User: The target is the tail shaft protein from Lactobacillales.

Target sequence: MKKMKNALRKHYIAPYDPEHPDTVPEESAYLWIAKGVKESAPENDEDTDDAAYFDGDGTPEEIVISKKRGRSFEGHRDYGDAAQNYVADLEDAIGDELLCWYKEVQADGKQLKEGPARLSEIEIGDGEASEFESIKFKITWIKKPTKKAVVSAS

Starting minibinder: SQAESFLPAFIARAQLLIARLERHESMDPRAREELIEELRQRKADLERVLPEVTEARKRRGPDDSPDAYRGMTPEQAELVERARATLRRAARQ

Structure prediction before any mutation:
């Protein structure tokens, strides 16, 4: 039995090119969301319906009929961090400027999810005067992300 | 894997903003043209800085305490800061 700390889950953001919406970004374009970030949480929204099937015992089953997938981040604003600077620079952006690519690697390093996404809920500077400046934001995949096995160099 | 530098992301964003402003029909045409030209200059500055920073980071080796501006001279960091300011201004249009 092997438990993994949440910090081992890796999160990356890259710019979106609307002229080439299906082109996966190069690894060098991804920025690591880590430094200063204290908390991340899944932000999933599921629509469900109930059904009972004749091959069951008549008990309704909850069926997921739609799904949004995303992640929220909260931490201290670090002006030396590239990912935070990229997000913070989009605070006043609207529309397509909030599109990005988001990549998430499982804590055990074996699988990743990657796909086009949208930044939202960017909040900077919340908190008490005596505390470090905060940064909060949300990234939501705009369509089902692609799952891939992570290929290790040998 | 960790990104080696954020400069490619900002270069890509500068190009996206240029393309958007070229289609920005409600903005004053003179102001639009001036901002596009400024973005082109900032993009060129970042493109020039990128290989220099890449080489400087290789010479330094792994960094226990990574910083976005690692491997930059003060002059290079200032160019990046000016580019970021232009990008933020363009994004509000």
């Amino acid at each position: 039995m092997k438990k993994m700390k949440n910090a081992l889950r890796k999160h990356y953001i890259a710019p979106y090119d609307p002229e080439h919406p299906d082109t996966v970004p190069e690894e060098s374009a991804y920025l690591w969301i880590a430094k200063g970030v204290k908390e991340s949480a899944p932000e999933n929204d599921e629509d469900t319906d109930d059904a009972a099937y004749f091959d069951g015992d008549g008990t309704p089953e909850e069926i997921v009929i739609s799904k949004k997938r995303g992640r929220s981040f909260e931490g201290h604003r670090d002006y030396g961090d590239a990912a935070q600077n990229y997000v913070a620079d989009l605070e006043d952006a609207i529309g397509d400027e909030l599109l990005c690519w988001y990549k998430e690697v499982q804590a055990d390093g074996k699988q990743l999810k990657e796909g086009p996404a949208r930044l939202s809920e960017i909040e900077i500077g919340d908190g008490e005067a005596s505390e470090f400046e905060s940064i909060k934001f949300k990234i939501t995949w705009i369509k089902k992300p692609t799952k891939k096995a992570v290929v290790s160099a040998s | 894997s960790q990104a080696e530098s954020f400069l490619p992301a900002f270069i890509a964003r500068a190009q996206l903003l240029i393309a958007r402003l070229e289609r920005h029909e409600s903005m004053d045409p003179r102001a639009r043209e001036e901002l596009i030209e400024e973005l082109r200059q900032r993009k060129a500055d970042l493109e020039r800085v990128l290989p220099e920073v890449t080489e400087a980071r290789k010479r330094r080796g792994p960094d226990d305490s990574p910083d976005a501006y690692r491997g930059m001279t003060p002059e290079q960091a200032e160019l990046v800061e000016r580019a970021r300011a232009t990008l933020r201004r363009a994004a509000r249009q």

All structures and binding outcomes here are computational estimates, and none has been measured.

Say we put Phe10Leu into the binder's first helix, where Phe10 rests against target Tyr86. Gain, loss, or no real change in binding?

Reply: A large predicted gain, making this design the current lead. Leu10 has no lasting contact with the target, but binder Phe6, Arg84 and Ala91 gain packing against target Asn85, Asp89 and Ala93, respectively. Binder Ala68 loses its packing against target Gly80 and Asp81. Removing the bulky ring may let the helices settle more comfortably onto the target.

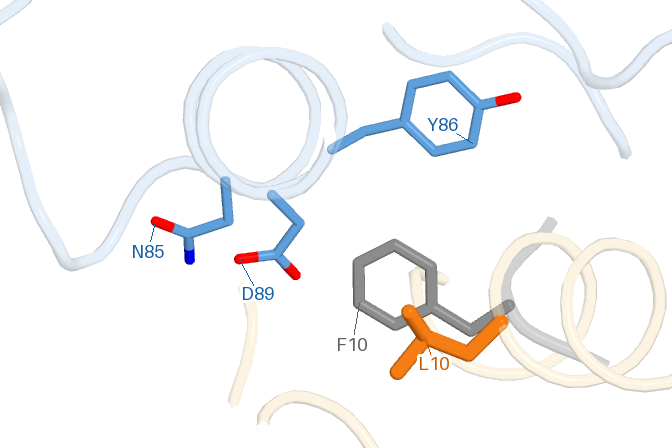
Phe10Leu, with the old side chain in gray, the new one in orange, and target Asn85, Tyr86 and Asp89 in blue. These views use one predicted model apiece and draw its polar contacts as dashes; only those that persist from model to model count as bonds in the text.

User: A turn earlier, binder Phe6 lies against target Ala82, Asn85 and Tyr86. Does Phe6Lys push affinity up or down?

Reply: Down sharply, the predictions say. No reliable bound arrangement emerges, so there are no new contacts to describe. A flexible, charged lysine is probably a poor substitute for a ring covering this face of the target helix.

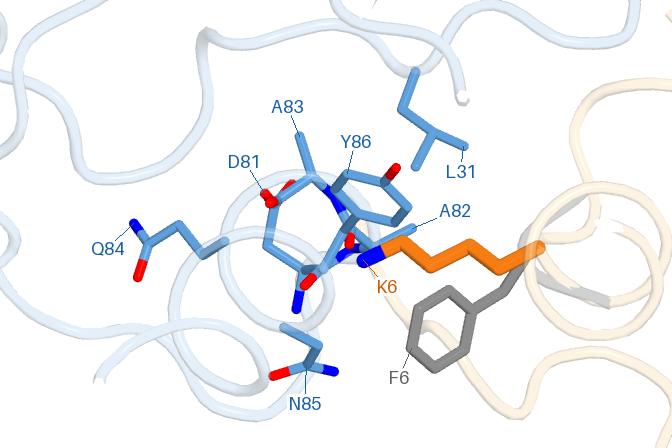
Phe6Lys overlaid on the earlier design's pose, with target residues including Ala82, Asn85 and Tyr86.

User: Arg84, in the binder's third helix, touches target Asn85 and forms a salt bridge with Asp89, but sits near the target's positively charged Arg77. Would Arg84Trp strengthen the grip?

Reply: No, it is expected to weaken the grip greatly, and the binder cannot be placed with confidence. Tryptophan removes the like charge but also the means of pairing with target Asp89, which may matter more.

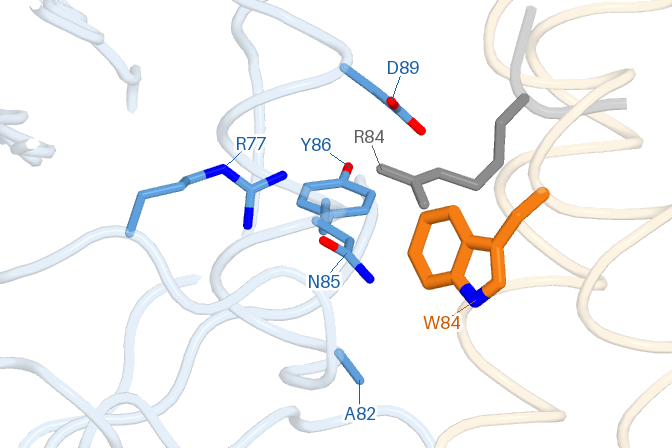
Arg84Trp with target Arg77, Ala82, Asn85, Tyr86 and Asp89.

User: Binder Asp64, in a loop, only grazes target Trp32. True or false: Asp64Met would boost affinity.

Reply: False; predicted affinity goes down. Met64 finds no stable partner on the target, so its hydrophobic side chain adds no packing. The contacts do not really explain the loss.

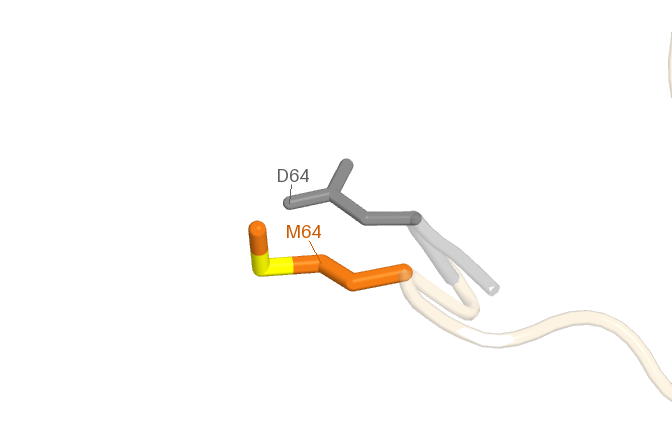
Asp64Met, with no target residue near enough to draw.

User: Arg84Lys keeps the positive charge where binder Arg84 meets target Asn85 and Asp89. Is binding gained or reduced?

Reply: Reduced, and by a lot in the predictions, which yield no dependable complex. Since both lysine and tryptophan fare badly, neither charge nor bulk seems sufficient. Arginine's reach and its flat, hydrogen-bonding guanidinium group may be what suits these two target residues.

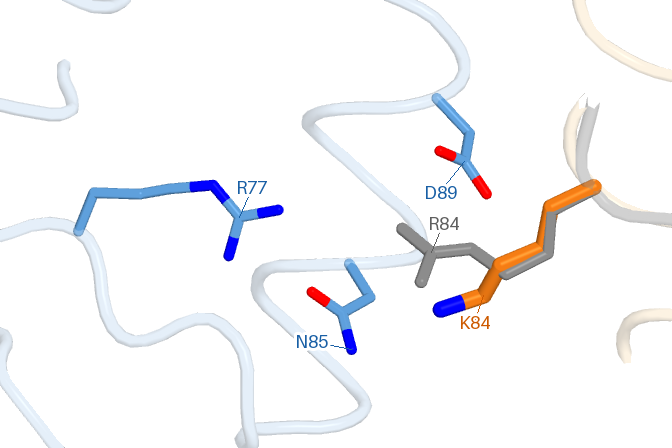
Arg84Lys overlaid on the earlier design's pose, with target Arg77, Asn85 and Asp89.

User: Say we introduce Leu16Phe in the binder's first helix, where Leu16 contacts target Tyr16 and Asp17. Gain, loss, or no real change?

Reply: A large computed loss. Phe16 lies against target Pro18, Asp96 and Glu97. Binder Pro66 gains a backbone hydrogen bond with target Ala82, but binder Arg13 and Arg84 lose packing against target Tyr86 and Asp89, respectively. The ring may fit less well than leucine and disturb contacts farther along the interface.

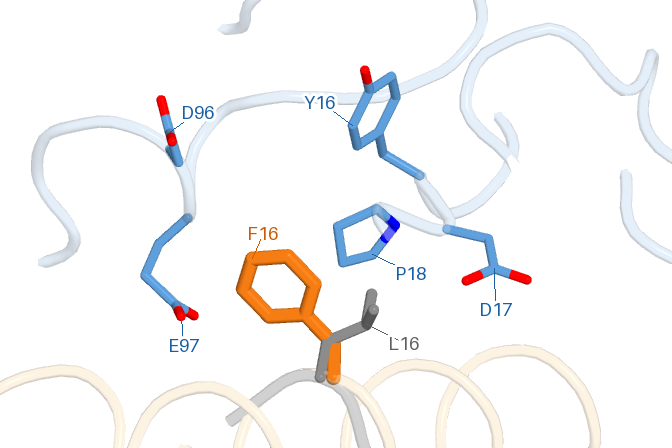
Leu16Phe with target Tyr16, Asp17, Pro18, Asp96 and Glu97.

User: Ser65, in the binder's loop, just brushes target Lys35. Which way does Ser65Glu move affinity?

Reply: Down, as modelled, even though Glu65 forms a salt bridge with target Lys35. The contacts alone do not account for this. An exposed charge pair often earns little because water competes for both partners, and the loop may prefer serine.

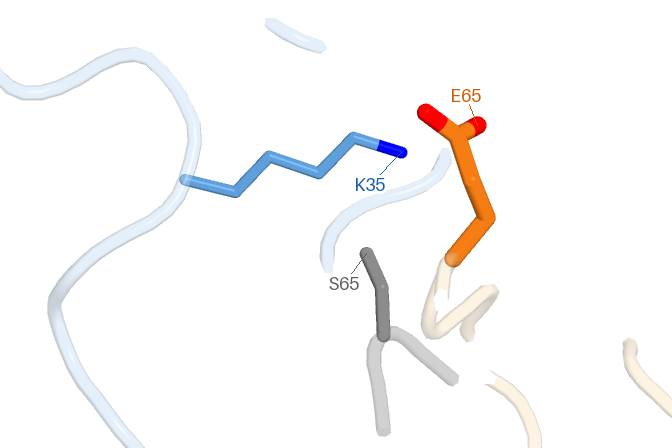
Ser65Glu with target Lys35.

User: In the same loop, binder Ala68 sits against target Ala82 and shares a backbone hydrogen bond with target Gly80. Would Ala68Asn tighten the binder's hold?

Reply: No, the predicted hold is much weaker, and no trustworthy bound position appears. A backbone hydrogen bond brings the chains close together, probably leaving too little room for the larger, polar asparagine.

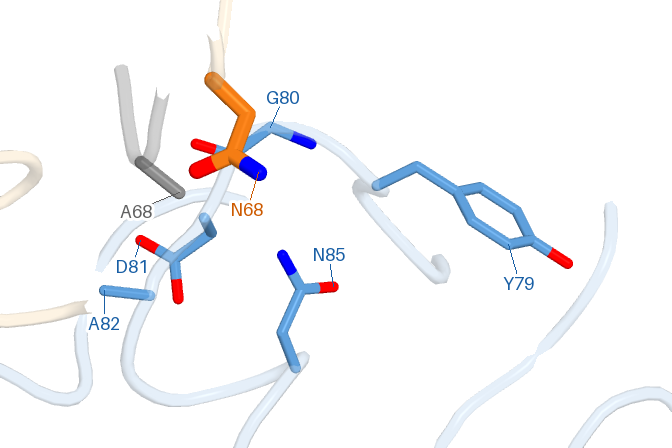
Ala68Asn with target Tyr79, Gly80, Asp81, Ala82 and Asn85.

User: Back to binder Leu16, next to target Tyr16 and Asp17. True or false: Leu16Gln would raise affinity.

Reply: False; computed affinity falls steeply. Gln16 hydrogen-bonds to the backbone of target Tyr16 and touches Pro18. Binder Pro66 gains contact with target Lys35, while binder Arg13 again loses target Tyr86. Together with the phenylalanine result, this suggests that the position suits a medium-sized aliphatic side chain, whose fit a new hydrogen bond does not replace.

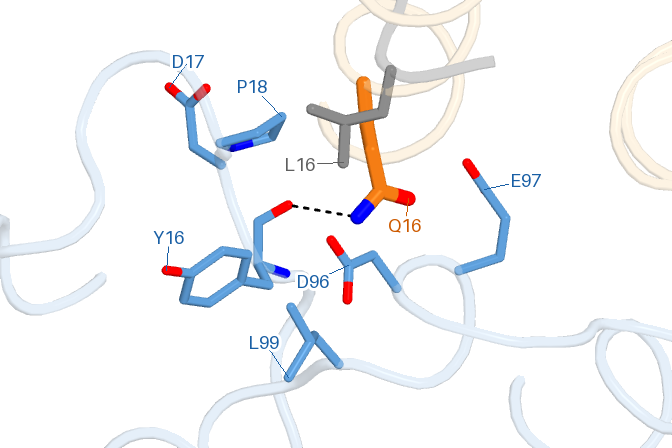
Leu16Gln with target residues including Tyr16, Asp17 and Pro18.

User: Arg13, in the binder's first helix, leans on target Tyr86. Is binding gained or reduced with Arg13Leu?

Reply: Gained, according to the predictions, so Arg13Leu joins Phe10Leu in the current lead. Leu13 nestles among target Tyr86, Leu90 and Glu97. Binder Arg20 also reaches target Gly95, and binder Arg23 forms a salt bridge with target Asp96. The target's tyrosine and leucine offer a largely nonpolar patch, which likely suits leucine better than a long, charged side chain.

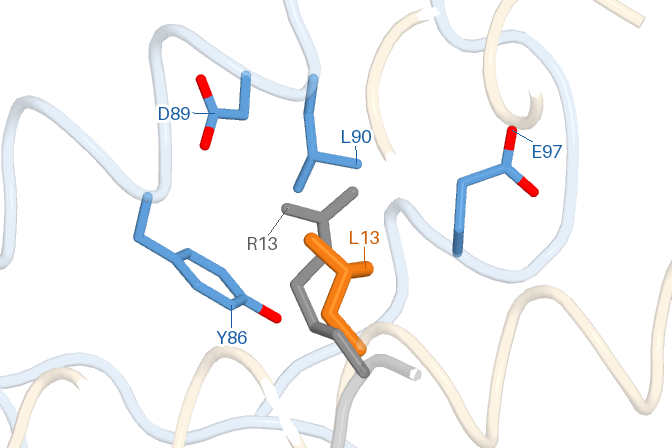
Arg13Leu with target Tyr86, Asp89, Leu90 and Glu97.

User: Say we add Ala91Gln to the binder's third helix, where Ala91 meets target Ala93. Gain, loss, or no real change?

Reply: A heavy predicted loss, with no convincing placement of the binder. Two alanines can approach very closely, and glutamine probably cannot fit without pushing the surfaces apart.

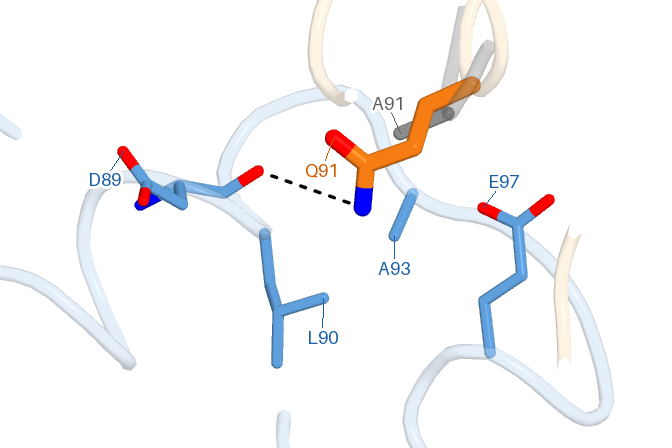
Ala91Gln with target Asp89, Leu90, Ala93 and Glu97.

User: Ser5, early in the binder's first helix, makes only glancing contact with target Ser28, Tyr30 and Leu31. Does Ser5Ala send affinity up or down?

Reply: Up, as computed, and the current lead now carries Ser5Ala too. Ala5 tucks against target Ala29 and Leu31. Binder Gln2 gains a hydrogen bond to the backbone of target Tyr30, binder Phe6 gains packing against target Tyr86, and binder Pro66 forms a backbone hydrogen bond with target Ala82. Binder Gln2, Leu16 and Arg20 give up packing against target Trp32, Tyr16 and Gly95, respectively. Alanine favors a helix more than serine does and probably matches these nonpolar neighbors better.

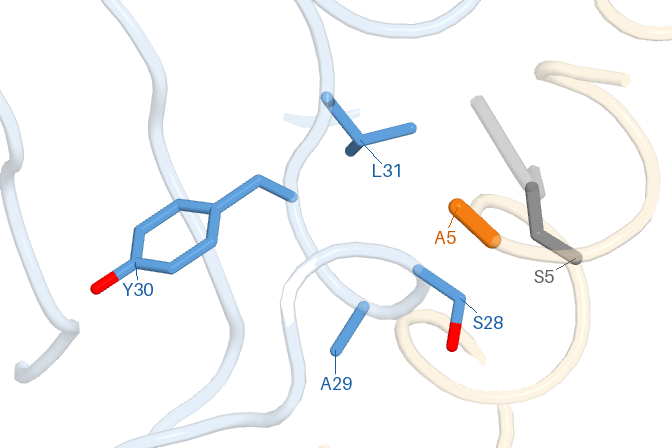
Ser5Ala with target Ser28, Ala29, Tyr30 and Leu31.

User: Pro74, in the binder's third helix, has no consistent contact with the target. Would Pro74Ser strengthen binding?

Reply: No, predicted binding stays roughly where it is, and the current lead keeps proline. Ser74 does not engage the target either, which likely explains the indifference.

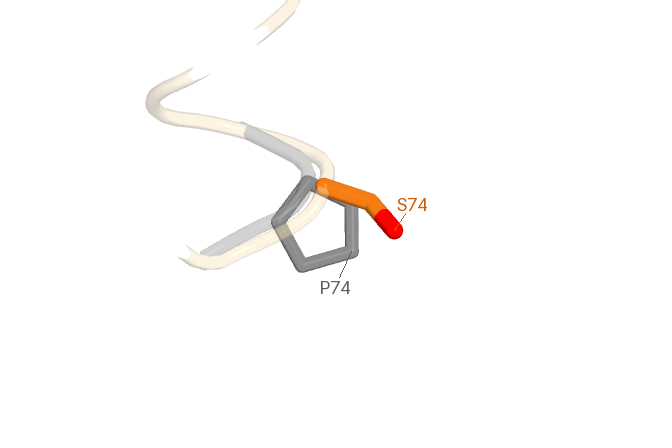
Pro74Ser, with no target residue close enough to show.

User: Lys58, in the binder's second helix, also lacks a regular partner on the target. True or false: Lys58Glu would boost affinity.

Reply: False; modelled affinity stays about level, and the mutation is not carried forward. Glu58 likewise makes no lasting contact, so the reversed charge is probably too far from the interface to matter.

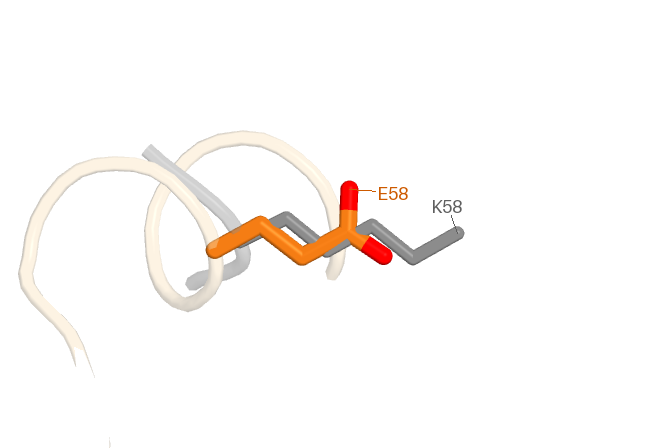
Lys58Glu, with no target residue within drawing range.

User: Arg88, in the binder's third helix, lies against target Asp89 and forms a salt bridge with it. Is binding gained or reduced with Arg88Tyr?

Reply: Greatly reduced, in the predictions. Tyr88 still touches target Asp89 and hydrogen-bonds to target Asp92, but the salt bridge is gone. Binder Gln2, Pro66 and Ala91 pick up packing against target Trp32, Lys35 and Glu97, respectively, while binder Gln2, Phe6 and Leu16 lose their respective contacts with target Tyr30, Tyr86 and Glu97. A neutral hydrogen bond apparently cannot make up for the charge pair.

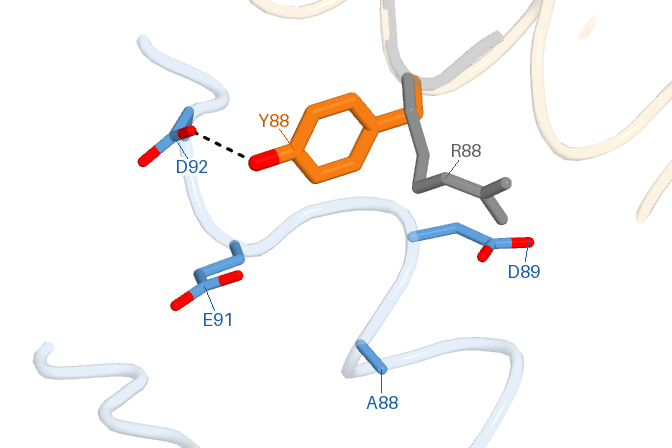
Arg88Tyr with target Ala88, Asp89, Glu91 and Asp92.

User: Which design ranks highest overall?

Reply: The one combining Ser5Ala, Phe10Leu and Arg13Leu, which is predicted to bind far better than the starting design and has a confidently modelled interface.

Its sequence is: SQAEAFLPALIALAQLLIARLERHESMDPRAREELIEELRQRKADLERVLPEVTEARKRRGPDDSPDAYRGMTPEQAELVERARATLRRAARQ

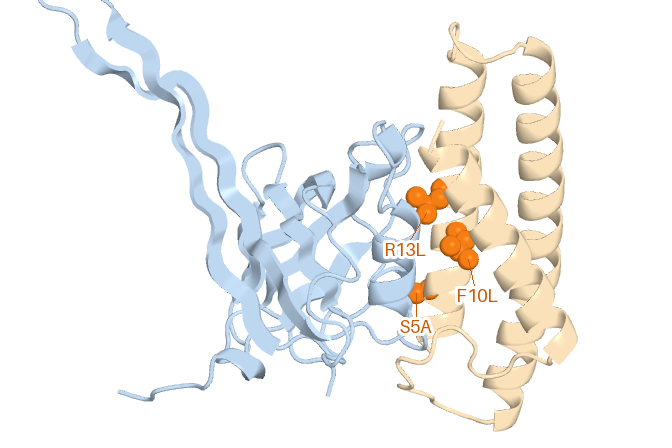
The whole final complex, with the target in pale blue, the binder in pale orange and the side chains changed by Ser5Ala, Phe10Leu and Arg13Leu as orange spheres.

User: What does this target want from a binder?

Reply: The predictions favor a mostly nonpolar face on the binder's first helix: small Ala5 against target Ala29 and Leu31, aromatic Phe6 over target Ala82, Asn85 and Tyr86, and Leu13 against target Tyr86 and Leu90. Leucine is also preferred to phenylalanine at binder positions 10 and 16. Polar contacts flank this face, with binder Gln2 bonding to the target backbone and binder Arg20 pairing with target Glu97.

On the third helix, they favor arginines at 84 and 88, both paired with target Asp89. Small side chains suit the close approaches, where binder Ala91 meets target Ala93 and binder Ala68 bonds through its backbone to target Gly80.

The changes to avoid, by these predictions, are charged or polar replacements on the nonpolar face, larger side chains at binder positions 68 and 91, and the loss of either of those arginines. The binder's loop also fares better with Asp64 than methionine, and with Ser65 than glutamate. A new hydrogen bond or salt bridge does not by itself improve predicted binding here, where close fit appears to count for more.